Scientist: The target is the sucrose hydrolase-like C-terminal domain-containing protein from Serinicoccus, possibly just one domain of it. Its site is a patch of strands rich in hydrophobic side chains, bordered by loops and a short, charged helix.

The target sequence is: MVRVPHDGEDRVISFVRVPESGDAVVAAFNLSDAPASVTLGVAPGQDLAYVDATDGSTVEYAEGSVWQLPAWGYRVGVTPQE

The starting design, an 85-residue minibinder with three helices, is: MPISRKALRLRRKLVRKGKKLARSDVSPRTMMKLVNVLFDALRRAAKFLAKVIAAGMTKKLMKKFDNFVKRQLKKAIRKVEKLAQ

Folding the sequences together gives this model.
């Protein structure tokens, strides 16, 4: 099933925010006891240079990206904007 | 790994309130506070679960995990509600 971002509809929170000032954020949170695949929708902020908010590693958010989250898993990417 | 019906209800409430806040026109600072609330709750739950798995996932440990999750979800809900005010 592709469209349930989804099976996570009532167990996953995901979003992208690209404010006019301040850092852009892409995040997904799996609030469930099962693994989840999260496809973030097409939105502003694709192809920005995101880094993981916890360890600074590269976070990929681009067209077609799918994030795999373990049970209770999460990923938060942050990038500065001018 | 199944959690209790009570934990599922709390999860559903948190997801609903978190999505509502995330979709609203809140400041970047408020948005980062939401991120931090969710991050903290999930990090704690994941850390506890990892210990339960390493210890063999006994029924007693799974019940302790479920109780812990309920506490974390209740705390996160209160924090999200406060951010929405």
């Amino acid at each position: 099933m592709v469209r349930v971002p989804h099976d996570g509809e009532d167990r996953v929170i995901s979003f992208v925010r690209v404010p006019e000032s301040g850092d852009a954020v892409v995040a997904a949170f799996n609030l469930s006891d099962a693994p989840a695949s999260v496809t973030l929708g097409v939105a502003p902020g694709q192809d920005l240079a995101y880094v993981d908010a916890t360890d600074g590693s590269t976070v990929e958010y681009a067209e077609g990206s799918v994030w795999q989250l373990p049970a209770w898993g999460y990923r938060v990417g942050v990038t500065p904007q001018e | 790994m199944p959690i209790s019906r009570k934990a599922l209800r709390l999860r559903r409430k948190l997801v609903r309130k978190g999505k509502k806040l995330a979709r609203s026109d809140v400041s970047p600072r408020t948005m980062m506070k939401l991120v931090n609330v969710l991050f903290d709750a999930l990090r704690r739950a994941a850390k506890f679960l990892a210990k339960v798995i390493a210890a063999g996932m006994t029924k007693k440990l799974m019940k302790k995990f479920d109780n812990f999750v309920k506490r974390q979800l209740k705390k996160a809900i209160r924090k999200v509600e406060k951010l929405a005010q």

Colleague: All structures and binding outcomes here come from assessing computer-modelled interfaces, not from measurement. Each candidate is built on the best design so far, the incumbent, and compared with it.

Scientist: What consequence does L14F/L38A have for binding?

Colleague: Predicted binding becomes far weaker. Binder L14 rests on target L31, and binder L38 on the target's strand residues I13 and F29. The candidate has no reliable placement. Alanine may leave a hollow, or phenylalanine may crowd its neighbors, but the effects cannot be separated.

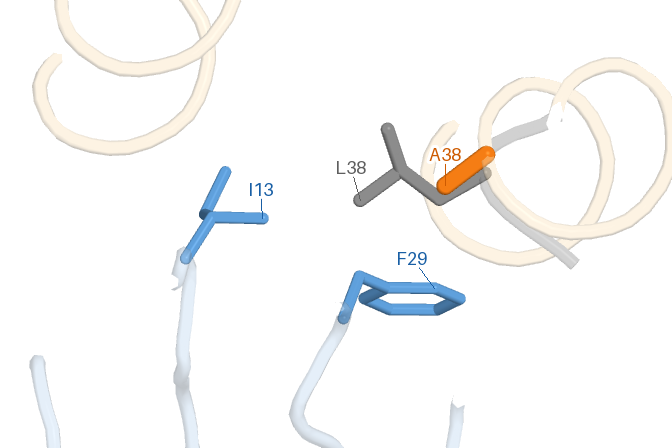
L38A beside target I13 and F29, with the old side chain gray, the new one orange and target residues blue. Only one of the repeated predictions is pictured each time, with dashes for its possible hydrogen bonds; the description keeps to bonds found in a majority of the models.

Scientist: Does R11L strengthen or weaken the complex?

Colleague: It weakens the predicted complex. Binder R11, on helix 1, lies against target R11, L31 and S32. With leucine the docking is uncertain; this partly polar edge may prefer a long side chain with a charged tip.

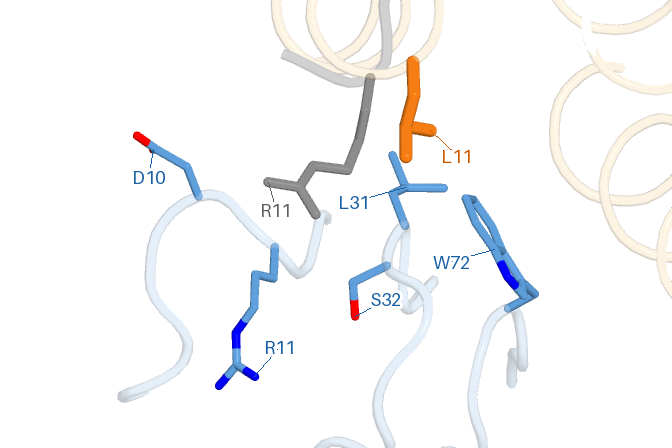
R11L near target D10, R11, L31 and S32.

Scientist: Does R11E/M31Y reduce affinity?

Colleague: Yes, predicted affinity falls. Besides replacing that arginine, it alters binder M31, which meets target F15 and R17 from helix 2. No dependable arrangement emerges. Glutamate might be repelled by target D10, though the tyrosine could also be responsible.

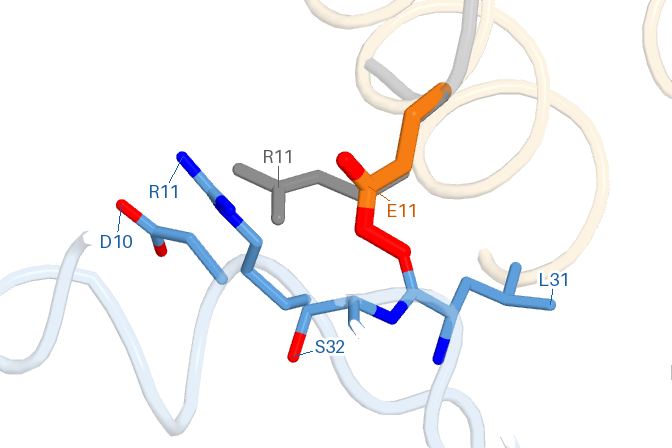
R11E near target D10, R11, L31 and S32.

Scientist: Is P28Q/V35I harmful or helpful?

Colleague: Neither; it is predicted to be roughly neutral. On helix 2, glutamine keeps proline's contact with target P19 and adds a hydrogen bond to the target's D23 backbone. Isoleucine retains target F15 and V76 and also reaches V25 and F29. The added contacts bring no clear benefit, so neither substitution is kept.

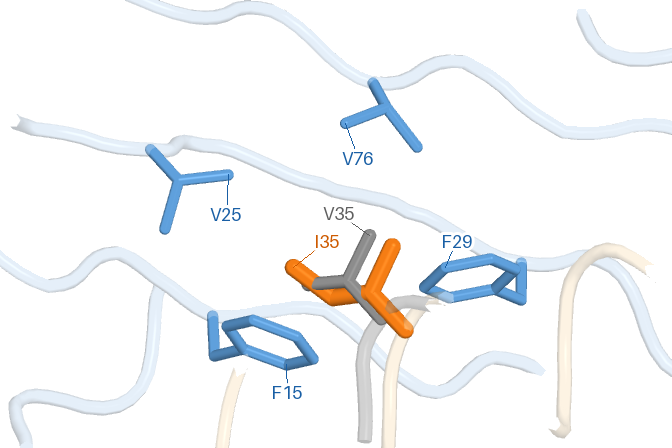
V35I among target F15, V25, F29 and V76.

Scientist: Would the binder bind better or worse after F65P?

Colleague: Worse, according to the prediction. Binder F65 leans on target W72, and the proline candidate cannot be placed with confidence. Proline removes the aromatic ring and may also distort helix 3.

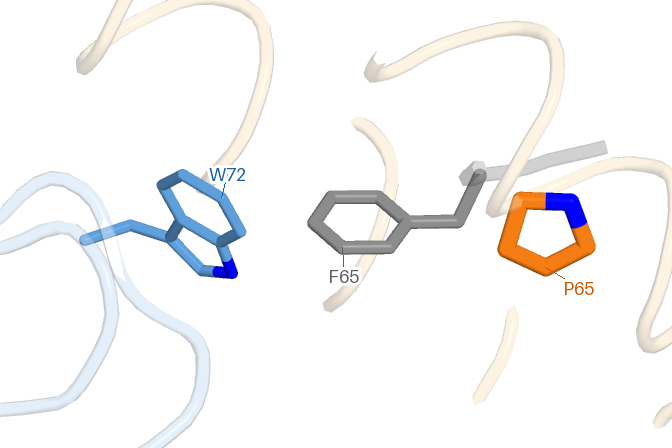
F65P beside target W72.

Scientist: What does R12K do to binding?

Colleague: Predicted binding is essentially unchanged. On helix 1, binder R12 forms a salt bridge with target D10, whereas lysine simply rests against it. That bridge seems dispensable.

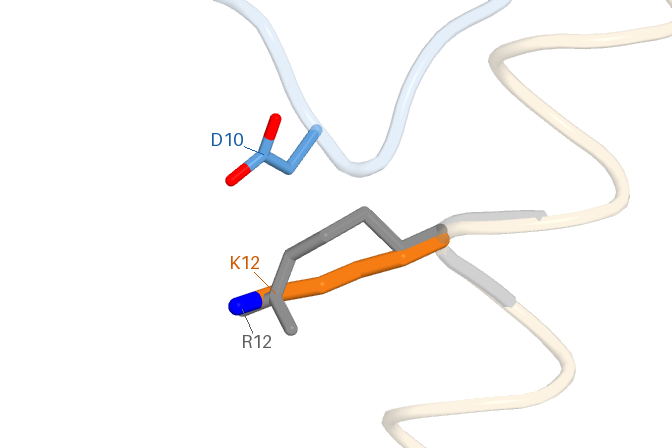
R12K beside target D10.

Scientist: Does L38R/L42I strengthen or weaken the complex?

Colleague: It greatly weakens the modelled complex, leaving no trustworthy docking. Both leucines sit on helix 2: L38 covers target I13 and F29, while L42 nestles among target F29, N30, L31, W72 and Y74. Burying a charge is probably costly, and isoleucine's different branching may also fit poorly.

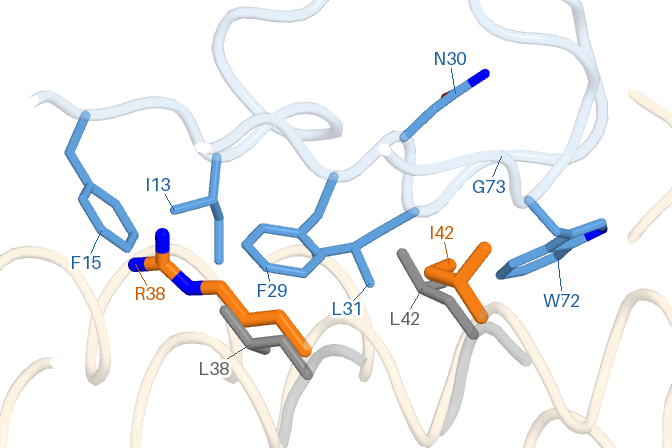
L38R/L42I overlaid on the incumbent's pose, near target I13, F29, L31 and W72.

Scientist: Does V15W/L42G lower affinity?

Colleague: Yes, predicted affinity drops sharply. Binder V15, on helix 1, fits against target D10, R11, I13 and L31. The candidate's position is unresolved. Tryptophan may be too bulky there, while glycine removes the side chain of binder L42 and could loosen its helix.

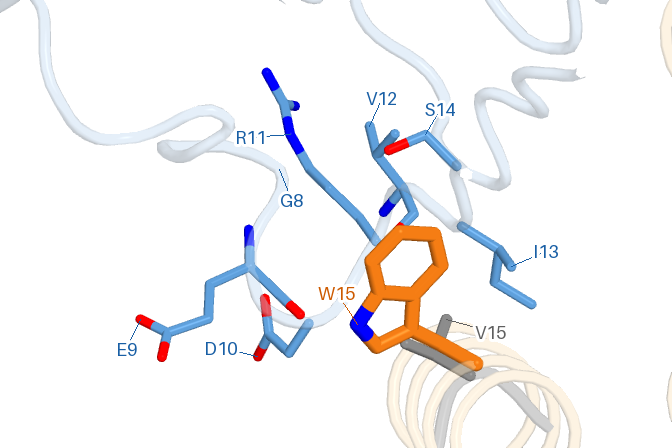
V15W overlaid on the incumbent's pose, near target D10, R11 and I13.

Scientist: Is R11Y/R12K harmful or helpful?

Colleague: Very harmful in the prediction, with no convincing placement. The two arginines normally meet target D10, R11, L31 and S32. Since R12K alone is neutral, suspicion falls on the tyrosine or the combination. The starting design remains the incumbent.

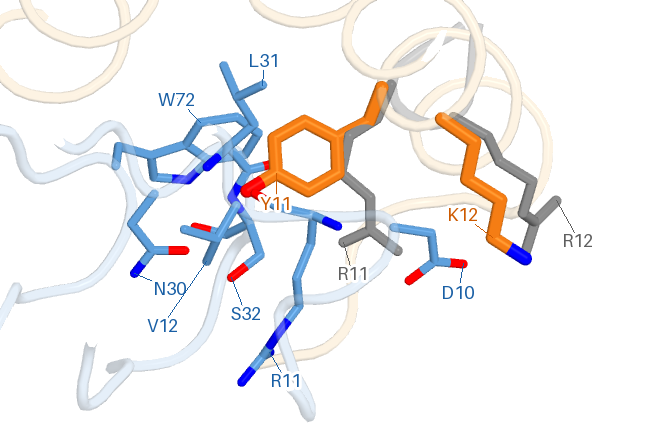
R11Y/R12K overlaid on the incumbent's pose, near target D10, R11, L31 and S32.

Scientist: Would binding be better or worse after L49R?

Colleague: Far better, as modelled, and this becomes the incumbent. Binder L49, on helix 2, only grazes target A71 and W72. Arginine lies against target A71 and D33 and forms a salt bridge with D33, which plausibly explains the gain. Elsewhere, the backbone hydrogen bond to D33 passes from binder I3 to M1, and binder R11 gains a salt bridge with target D10.

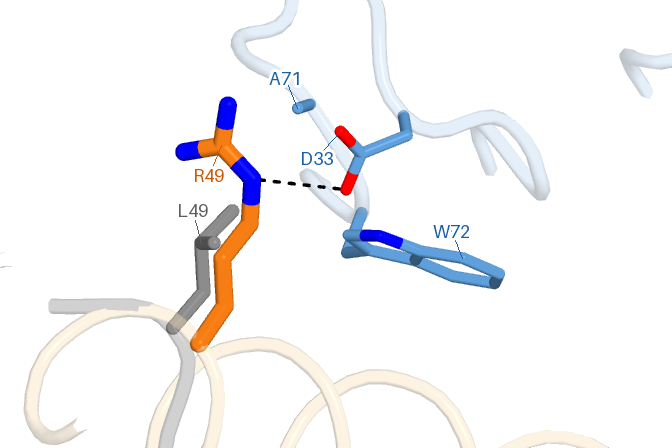
L49R near target D33, A71 and W72.

Scientist: What consequence does R12N/A45F have?

Colleague: Little for predicted binding, so it is not kept. In this incumbent, binder R12 only brushes target D10, as does asparagine. On helix 2, phenylalanine meets target W72, as alanine does. Binder R11 trades its contacts with target D10 and S32 for a hydrogen bond to the L31 backbone, and binder V69 loses target W72.

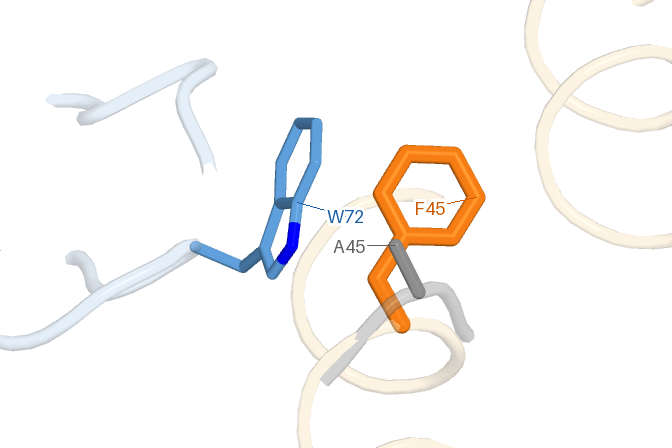
A45F beside target W72.

Scientist: Does S24A strengthen or weaken the complex?

Colleague: Neither, by prediction. This binder loop residue goes from skimming target R17 to hydrogen bonding with it through the backbone, without evident benefit. Serine stays.

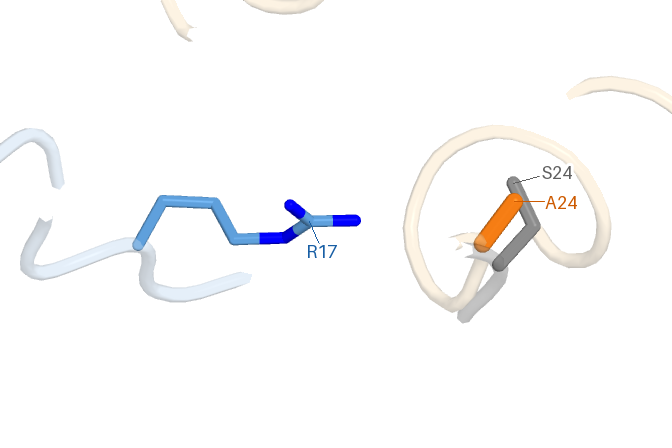
S24A beside target R17.

Scientist: Does L38S reduce affinity?

Colleague: Yes, computed affinity falls steeply, and the docking becomes unreliable. Small, polar serine probably cannot cover target I13 and F29 as leucine does. This single substitution shows that binder L38 matters in its own right.

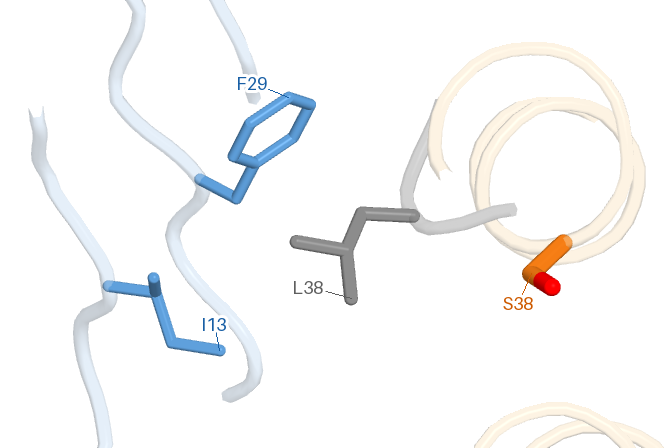
L38S overlaid on the incumbent's pose, beside target I13 and F29.

Scientist: Is L42K harmful or helpful?

Colleague: It is predicted to be very harmful, with no settled binding position. Leucine fills the space among target F29, L31, W72 and Y74, where lysine would presumably bury a charge without a partner.

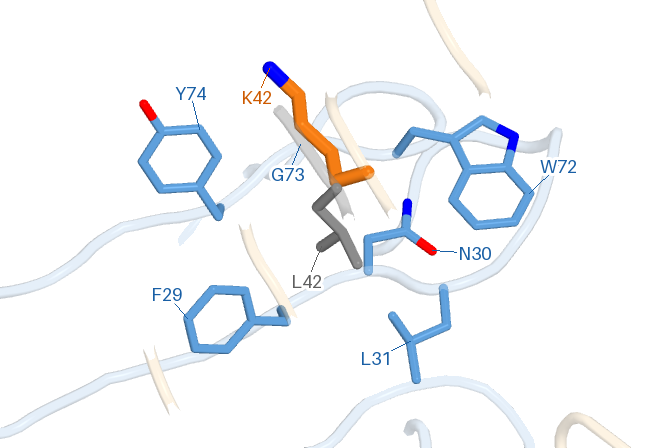
L42K among target F29, L31, W72 and Y74.

Scientist: Would the binder bind better or worse after P28Q/A45I?

Colleague: Better, in the prediction, and both substitutions carry forward. Binder P28 hardly reaches target P19 here; glutamine settles against it and hydrogen bonds to the target's D23 backbone. Isoleucine keeps alanine's contact with target W72, while binder L42 loses target N30. The hydrogen bond is an appealing explanation, but it also appears in the neutral P28Q/V35I, so context may matter.

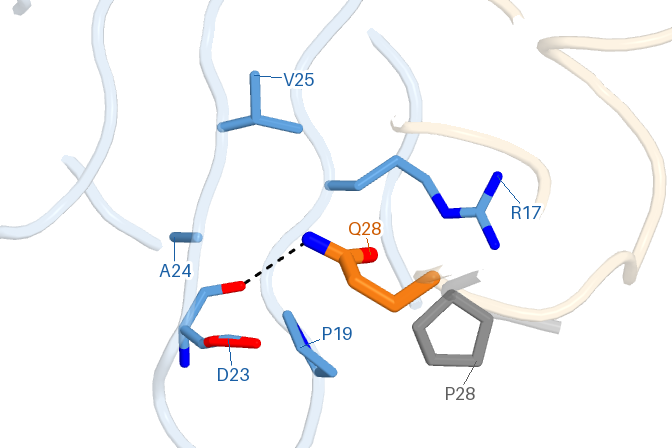
P28Q near target R17, P19 and D23.

Scientist: What consequence does F39M have for binding?

Colleague: Predicted binding becomes stronger, making this the incumbent. On helix 2, phenylalanine touches target T54 and Y74; methionine keeps Y74 and exchanges T54 for V76. Its flexible chain may follow the strand surface better, even though binder R43 loses contact with target Y74.

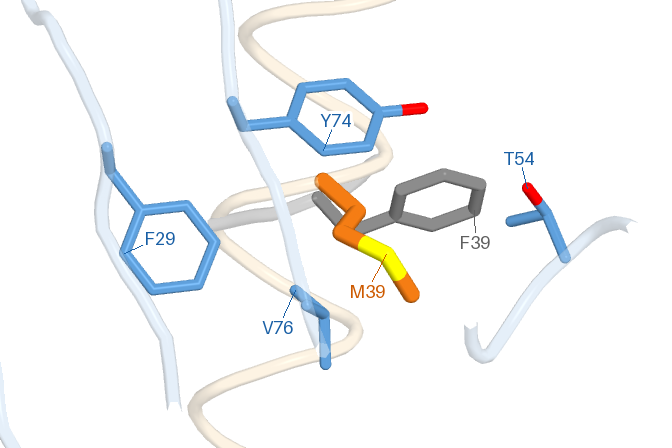
F39M among target F29, T54, Y74 and V76.

Scientist: Does I45A strengthen or weaken the complex?

Colleague: It does neither in the model, so isoleucine stays. Both residues touch target W72. With alanine, binder L42 regains target N30 and binder F65 meets W72 again. This suggests that the gain from P28Q/A45I owes more to the glutamine.

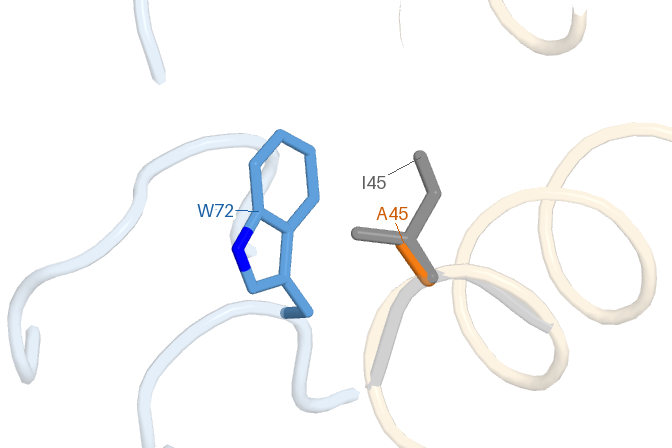
I45A beside target W72.

Scientist: Does K19S reduce affinity?

Colleague: No, expected affinity stays about the same. Binder K19, on helix 1, hydrogen bonds to the target's E9 backbone and rests on I13, whereas serine scarcely reaches target V12 and I13. The lysine's contacts seem to contribute little, but the incumbent stands.

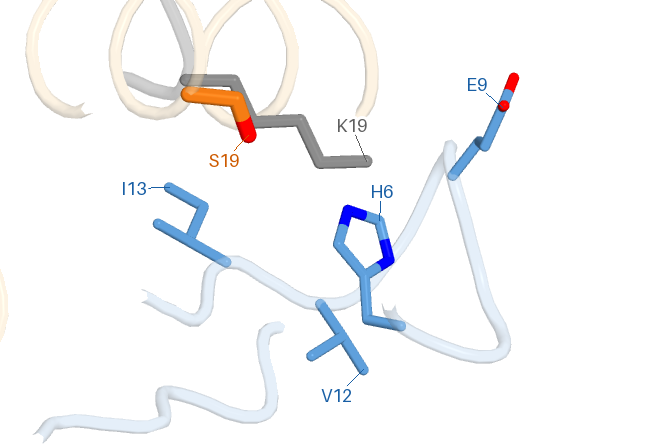
K19S near target E9, V12 and I13.

Scientist: Which design is best overall?

Colleague: The one carrying P28Q/F39M/A45I/L49R, which is predicted to bind far better than the start.

Its sequence is: MPISRKALRLRRKLVRKGKKLARSDVSQRTMMKLVNVLMDALRRIAKFRAKVIAAGMTKKLMKKFDNFVKRQLKKAIRKVEKLAQ

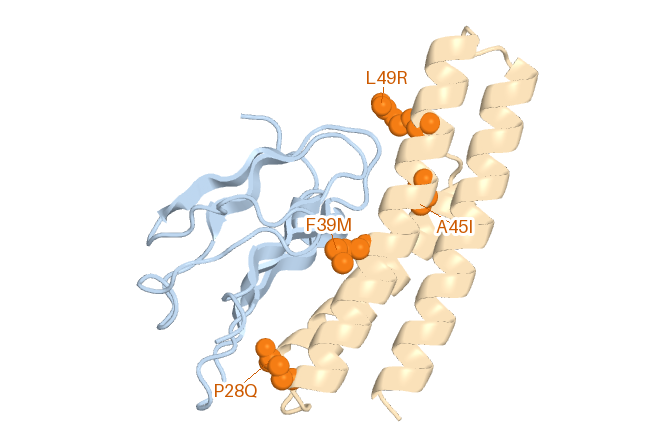
The whole final complex, with the target pale blue, the binder pale orange and side chains that differ from the start as orange spheres.

Scientist: What does this target want from a binder?

Colleague: The predictions favor a hydrophobic center on helix 2, with binder L38 over target I13 and F29, and binder L42 among target F29, L31, W72 and Y74. Beside them, they prefer methionine to phenylalanine at binder position 39. At the rim, they favor binder R49 paired with target D33, arginine retained at binder position 11, and probably binder Q28 reaching the target's D23 backbone.

Binder positions 12, 19, 24 and 45 tolerate the substitutions tried, and an extra contact does not guarantee better predicted binding. The things to avoid are a small polar residue at binder position 38, a charge in the hydrophobic center, and proline at position 65 in helix 3.